An antibody Fv designed against a Kutzneria anti-sigma factor antagonist

The starting design was an antibody Fv whose heavy and light loops sat across a largely helical face of the target, an anti-sigma factor antagonist from Kutzneria. All structures and binding effects described here were computed, not measured.

Target: MTDPHSTLEVVREDEEHAVVVRVLGELDMATTPLLAQRLYEAESTVVPPTPVVLDLGRLRFIGSTGLALLIEHHRRCAELGIELRLVADHNAVLKPLHLTSLDTIFTVVPTMRQALDIEG

Starting design: VH: QVQLVQSGAEVKKPGASVKVSCKASGYTFINSIIHWVRQAPGQGLEWMGWIFPLYDFANYTQMFQGRVTMTRDTSISTAYMEVSRLRSDDTAVYYCARIGSGRSYPYALDVWGKGTTVTVSS VL: QSALTQPPSASGSPGQSVTISCTGTSSDVRYRRYVSWYQQHPGKAPKLMIYETSKRPSGVPDRFSGSKSGNTASLTVSGLQAEDEADYYCSSRGFFGKLVFGGGTKLTVL

Modelled complex:
Amino acid sequence: MTDPHSTLEVVREDEEHAVVVRVLGELDMATTPLLAQRLYEAESTVVPPTPVVLDLGRLRFIGSTGLALLIEHHRRCAELGIELRLVADHNAVLKPLHLTSLDTIFTVVPTMRQALDIEG
Amino acid sequence: QVQLVQSGAEVKKPGASVKVSCKASGYTFINSIIHWVRQAPGQGLEWMGWIFPLYDFANYTQMFQGRVTMTRDTSISTAYMEVSRLRSDDTAVYYCARIGSGRSYPYALDVWGKGTTVTVSS
Amino acid sequence: QSALTQPPSASGSPGQSVTISCTGTSSDVRYRRYVSWYQQHPGKAPKLMIYETSKRPSGVPDRFSGSKSGNTASLTVSGLQAEDEADYYCSSRGFFGKLVFGGGTKLTVL
């Protein structure tokens, strides 16, 4: 059931060489279930070496439950041989990742072009 | 200052186990990932795995065939690496090292312990 | 996991420049961004010399420089000094925080 007052929007776009999940809004205890469902769906349809790309460029906030979700899905992708790439270039996402050192085990790139391996 | 202090040298027989400690000081232990790297005599550096102290989980290279366990004790800011069923080719210096993050040398091992020599001989 | 290939040895005379190469496979995009270099003297732990392909940590002399072209990273040591004689290792990252090391290069100052 879709929550019409949700502070999170999740949009999926299938590219030729990636499955892209875009996130807009805030990722906290109330909104993580929506993203979790969409990530499970994307991970279930991808065939390695095709990556799942999670675009966090429009995310305004990520709380501790959001970070835990990212950990679980990186672990799941690693077990399945799927690469999970995060797109972020702003402090709302980068600062929490740096403070927890999760940036050292996550694949984080600043642009969608880099996440898709498009030079330019 | 940031330091990683390792336990002393060990001499073991084949089939035994060894547990090397790595005590951290000068930073918030649970927020940094500790990597373990070994170096056999005359050989290069070999990555073994990492432990993430905050969530108590680790990732290992497959070549150790389930013989390596990485743990930690957050109350004393200490990481541990244990190798079981030792073989003579496990003779090496074992290093712990901290991975940098954010603006502090990201994705590089910026602080190393001095190493723990483990000798496996019959 | 991708291997990193380094020459086993390199040499130069005091005051000269030496370049050590580190070549990965073409498929490892992450290698191209996050190459680090370590110096190791006999009996000592490795020391970080270059991070993020070309950046120097505080305290590393500017005669150490890093660069990259395609799948090859390079460490250049200019103005060679006797204390530069050491083993040098490149490293890159892989998925889920894995690290890969090159085989090492023994640098001799003649």
């Amino acid at each position: 059931m879709t929550d019409p007052h949700s502070t999170l929007e999740v949009v999926r776009e299938d590219e030729e060489h990636a499955v892209v999940v875009r996130v807009l809004g805030e990722l906290d205890m109330a909104t993580t279930p929506l993203l979790a469902q969409r990530l499970y769906e994307a991970e279930s349809t991808v065939v390695p070496p095709t990556p799942v790309v999670l675009d966090l460029g429009r995310l305004r906030f990520i709380g501790s439950t959001g970070l835990a979700l990212l950990i679980e899905h990186h672990r799941r992708c690693a077990e399945l041989g799927i690469e999970l790439r995060l797109v972020a270039d702003h402090n709302a996402v980068l600062k929490p990742l740096h403070l927890t050192s999760l940036d050292t085990i996550f694949t984080v790139v600043p642009t969608m072009r880099q996440a898709l391996d498009i030079e330019g | 200052q940031v330091q990683l202090v390792q336990s002393g040298a060990e001499v073991k027989k084949p089939g035994a186990s060894v547990k090397v400690s790595c005590k951290a000081s000068g930073y918030t232990f649970i927020n940094s990932i500790i990597h373990w790297v070994r170096q056999a005599p005359g050989q290069g550096l070999e990555w073994m795995g990492w432990i993430f102290p905050l969530y108590d989980f680790a990732n290992y290279t497959q070549m150790f065939q389930g013989r390596v366990t990485m743990t930690r004790d957050t109350s004393i800011s200490t990481a541990y690496m244990e190798v079981s069923r030792l073989r003579s080719d496990d003779t090496a210096v074992y290093y712990c090292a901290r991975i940098g993050s954010g603006r502090s040398y990201p994705y590089a091992l910026d602080v190393w312990g001095k190493g723990t020599t483990v000798t496996v001989s019959s | 996991q991708s291997a990193l290939t380094q020459p086993p040895s390199a040499s130069g005379s005091p005051g000269q420049s030496v370049t050590i190469s580190c070549t990965g496979t073409s498929s490892d995009v992450r290698y191209r961004r996050y190459v680090s270099w370590y110096q190791q003297h006999p009996g000592k732990a490795p020391k970080l010399m270059i991070y993020e392909t070309s950046k120097r940590p505080s305290g590393v002399p500017d005669r150490f420089s890093g660069s990259k072209s395609g799948n090859t990273a390079s460490l250049t040591v200019s103005g060679l000094q006797a204390e530069d004689e050491a083993d040098y290792y490149c490293s890159s990252r892989g998925f889920f925080g894995k690290l890969v090391f090159g085989g090492g290069t023994k640098l001799t100052v003649l």

Numbering is sequential along each chain. Binder residues are marked heavy or light, and all others belong to the target. Heavy CDR2 covered I71, R75, L102 and I105, while heavy CDR3 met target S101, D103 and T104. Light F96 lay against H74, R75, A78 and I105, and light R30 formed a salt bridge with E83.

Trial 1, heavy S32H/F57Y, ranked level with the start and was not kept. The new tyrosine hydrogen-bonded to H74 and the R75 backbone, while the histidine found no stable partner. The pose shifted and light F96 lost R75 and I105, so gains and losses may have cancelled.

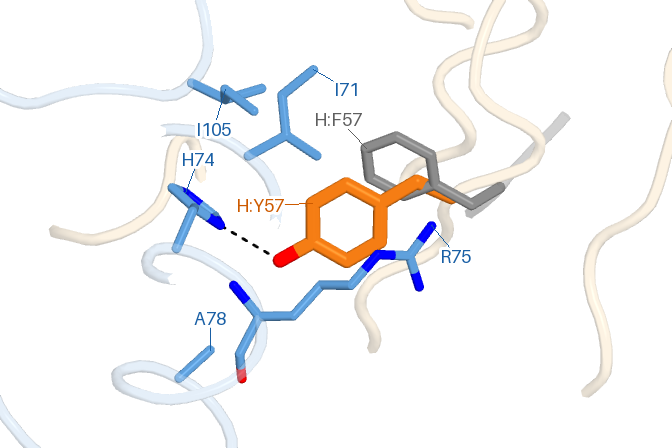
Heavy F57Y near H74 and R75, with the old side chain gray, the new one orange and target residues blue. Each close-up shows one of several predicted models, with close polar atoms joined by dashes; a bond that most other predictions lack is treated as absent in the text.

Trial 2, heavy Y107R/light R30K, gave a far poorer predicted binder. It replaced the ring resting on T104 and the arginine paired with E83. No reliable pose emerged, so the contacts could not show which mutation mattered.

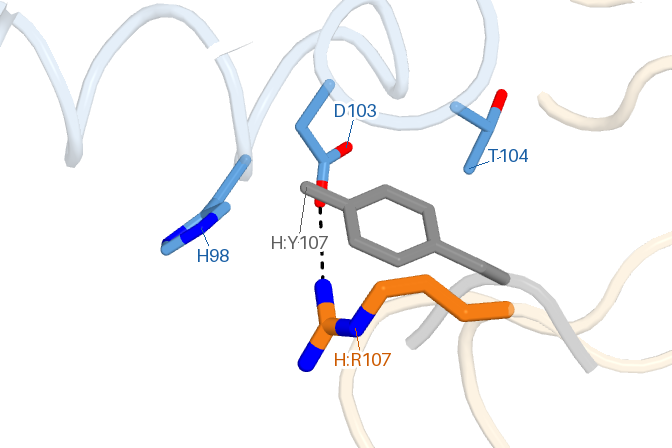
Heavy Y107R with target H98, D103 and T104.

In trial 3, heavy S32T/light F95N increased predicted affinity, and this design became the current lead. Heavy T32 only grazed target S101, as serine had, and light N95 stayed against E83. A polar amide may suit that acidic neighbor better than a phenyl ring, but the unchanged contacts did not explain the gain.

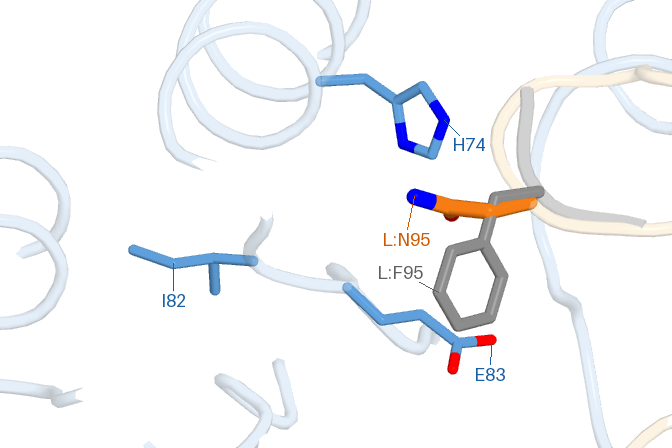
Light F95N with target H74, I82 and E83.

Trial 4, heavy F52L/Y55F, was superior by the score and was carried forward. The leucine kept L102 but gave up I105. Without its hydroxyl, heavy F55 reached L67 and A68 as well as I71. Heavy L54 also gained T100, and heavy I33 met target S101. Together, the mutations may have seated the loop better on this mostly nonpolar patch.

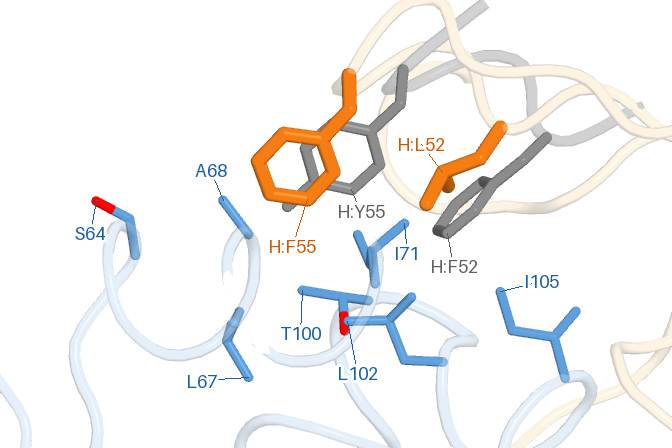
Heavy F52L/Y55F with target L67, A68, I71, L102 and I105.

With light R30D/F96I in trial 5, predicted affinity decreased sharply. The isoleucine retained H74 and A78 but lost R75, perhaps because a branched side chain covers less helix than a ring. Light R30 had only brushed E119 in the current lead, and aspartate made no lasting contact, though its charge may have been unwelcome near that acidic surface.

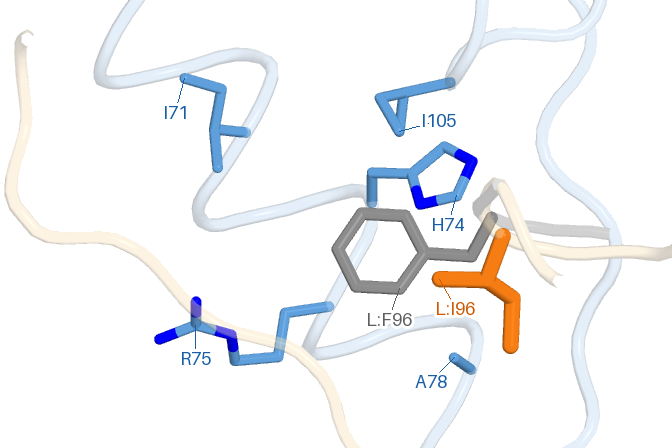
Light F96I with target H74, R75 and A78.

Trial 6, heavy S101D/light R93Y, ranked worse. Heavy S101 had touched target S101 and hydrogen-bonded to the H98 backbone, and aspartate did neither. Light R93 had bonded to the backbone of D103 and T104, whereas tyrosine held only T104. Both mutations reduced the capacity to donate hydrogen bonds, a plausible cost beside backbone carbonyls.

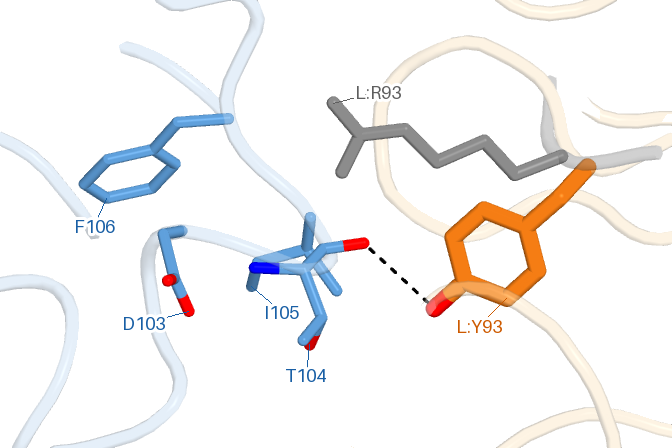
Light R93Y with target D103 through F106.

Heavy F55Y/light F96P, in trial 7, was predicted to weaken binding greatly. The restored hydroxyl bonded to the S64 backbone, but the ring left L67 and heavy L54 left T100. Proline scarcely reached H74, where light F96 had covered H74, R75 and A78. As in trial 5, losing that ring was a likely cause, though it was not isolated.

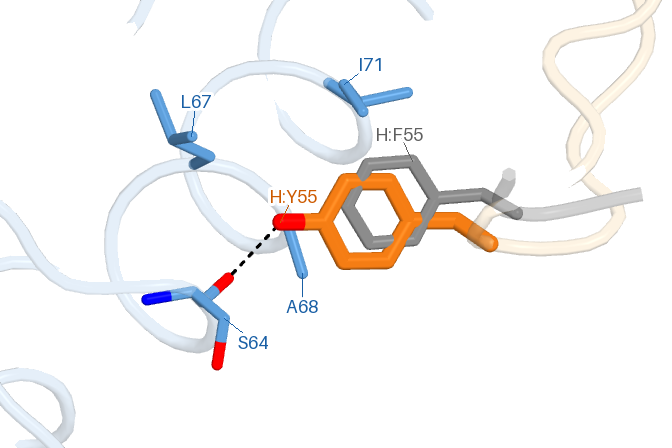
Heavy F55Y with target S64, L67, A68 and I71.

Trial 8, light R30K/R93Y, was inferior by the score. The lysine had no steady partner, and the tyrosine again kept T104 without D103. Heavy CDR3 lost hydrogen bonds to H98 and D103, and new ones from light CDR3 to I105 and T107 apparently did not compensate. Read with trial 6, this suggested a preference for light R93.

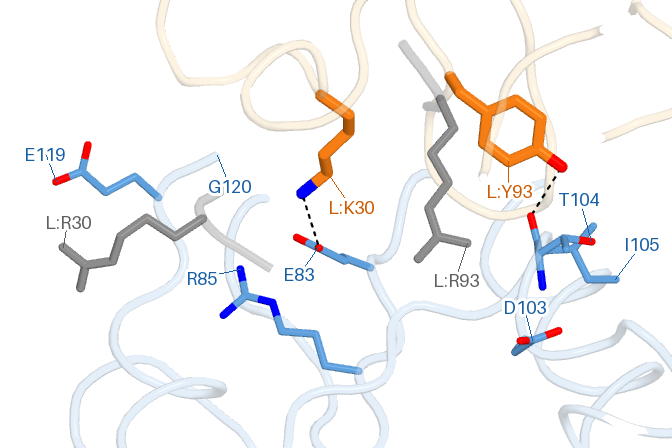
Light R30K/R93Y with target E83, D103, T104 and E119.

Trial 9, heavy I33V/F57Y, produced a better predicted binder, which became the current lead. The smaller valine kept I105 and released target S101. The tyrosine preserved packing on I71 and R75 and added hydrogen bonds to H74 and the R75 backbone, while light G97 gained a backbone bond with I105. The same tyrosine had brought no net gain in trial 1, so either its setting mattered or the valine contributed.

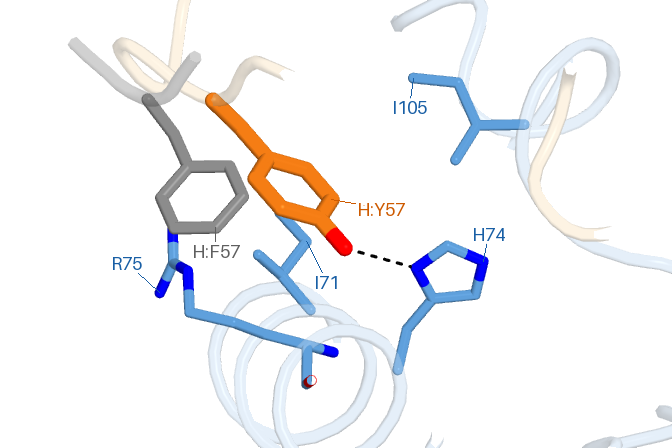
Heavy F57Y with target I71, H74, R75 and I105.

In trial 10, light R30I/F96Y left predicted affinity about the same, and the current lead stood. The isoleucine lost the salt bridge that light R30 made with E83 in that design, although light R32 gained one with D117. The tyrosine stayed on H74, A78 and I82 and bonded to the I82 backbone, suggesting that either aromatic ring fitted.

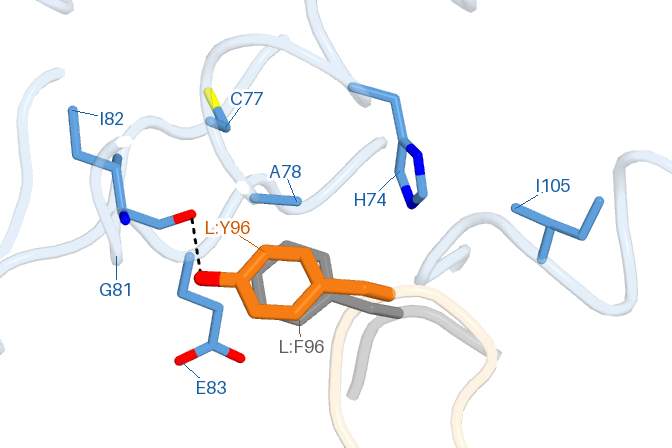
Light F96Y with target H74, C77, A78 and I82.

Trial 11, heavy Y105P/light Y31F, was comparable by the score and was set aside. Heavy position 105 had no stable target contact before or after. The phenylalanine lost both the packing and the hydrogen bond of light Y31 with T107, which therefore seemed dispensable.

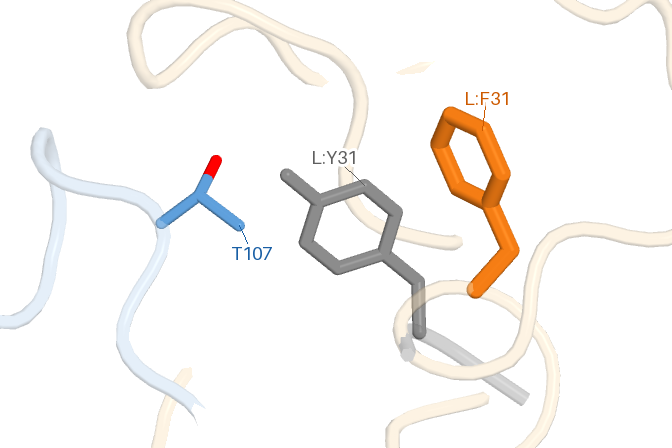
Light Y31F with target T107.

Heavy R103G/Y105P, in trial 12, ranked alongside the current lead without replacing it. Neither position engaged the target steadily in either form, which probably explained the tolerance. Nearby, heavy Y107 gained a hydrogen bond to D103 as heavy S101 lost its bond to target S101.

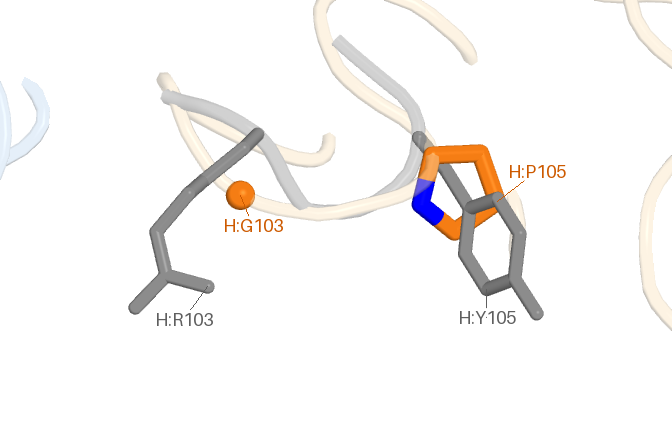
Heavy R103G/Y105P, with no target residue close enough to draw.

Trial 13, heavy L54A/D56E, was predicted to leave binding much as it was and was not adopted. The alanine no longer reached T100, and neither acid at heavy position 56 held onto the target. Heavy F55 traded L102 for A68. The T100 contact thus appeared to matter little.

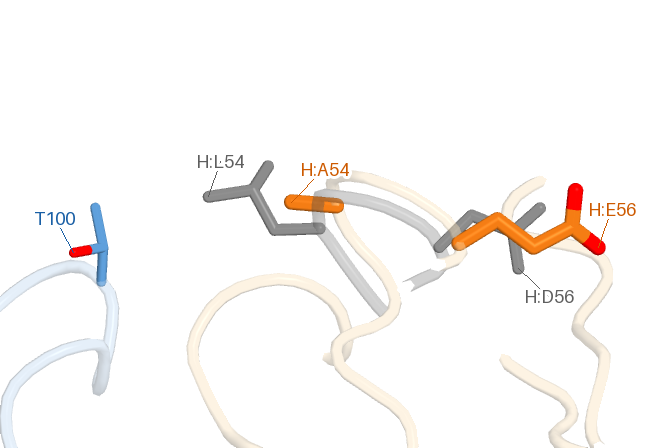
Heavy L54A/D56E with target T100.

With heavy Y107F/light F96Y in trial 14, predicted affinity held steady and the current lead remained. Heavy F107 lost the hydrogen bond to the D103 backbone but still rested on T104, suggesting that the ring mattered more than the hydroxyl. Light Y96 gave up H74 and C77, kept A78 and I82, and bonded to the I82 backbone.

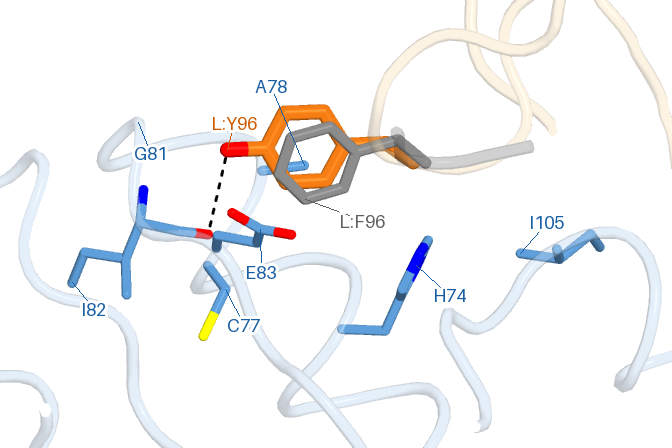
Light F96Y with target H74, C77, A78 and I82.

Trial 15, heavy L54F/light R30H, ranked about the same and was not kept. The phenylalanine lay on T100 as leucine had. The histidine lost E83, R85 and V109, but light R32 took over the E83 salt bridge. Heavy Y57 lost its hydrogen bonds to H74 and R75, so these were perhaps not essential.

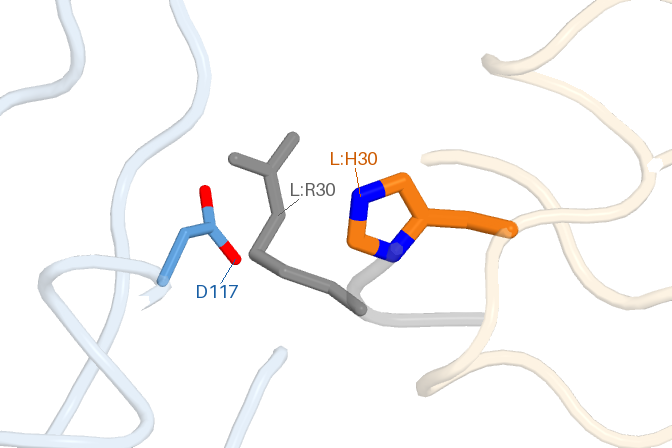
Light R30H with target D117, the old binder laid onto the new pose.

The best design came from trial 9 and ranked far better than the start, with a confidently predicted interface. It carried heavy S32T/I33V/F52L/Y55F/F57Y and light F95N.

Final design: VH: QVQLVQSGAEVKKPGASVKVSCKASGYTFINTVIHWVRQAPGQGLEWMGWILPLFDYANYTQMFQGRVTMTRDTSISTAYMEVSRLRSDDTAVYYCARIGSGRSYPYALDVWGKGTTVTVSS VL: QSALTQPPSASGSPGQSVTISCTGTSSDVRYRRYVSWYQQHPGKAPKLMIYETSKRPSGVPDRFSGSKSGNTASLTVSGLQAEDEADYYCSSRGNFGKLVFGGGTKLTVL

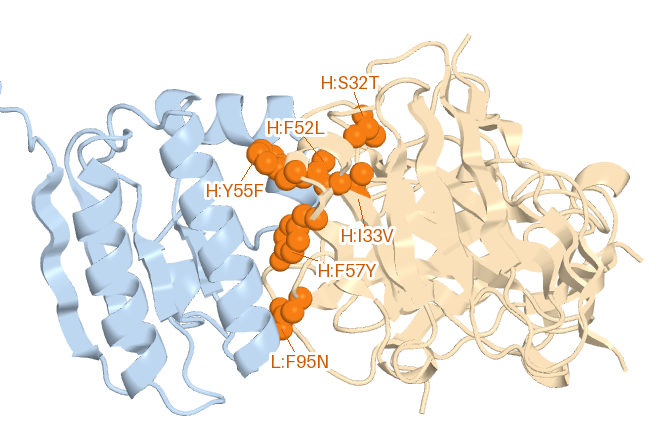
The final complex, with the target pale blue, the binder pale orange and side chains that differ from the start as orange spheres.

Because mutations came in pairs, preferences at single positions remained inferences. The predictions favored nonpolar side chains over I71, L102 and I105, supplied by heavy V33, W50, L52 and F55, with heavy Y57 reaching H74 and R75. They also favored an aromatic ring at light 96 against A78 and I82, another at heavy 107 on T104, and polar light N95 beside E83. Hydrogen-bond donors at light R93 and heavy S101 suited the target stretch from S101 to F106.

Heavy positions 54, 56, 103 and 105 and light 31 tolerated change, and light 30 accepted isoleucine or histidine. The changes to avoid, each seen only in poorer predicted binders, were a nonaromatic residue at light 96, tyrosine at light 93, arginine at heavy 107, and aspartate at heavy 101 or light 30.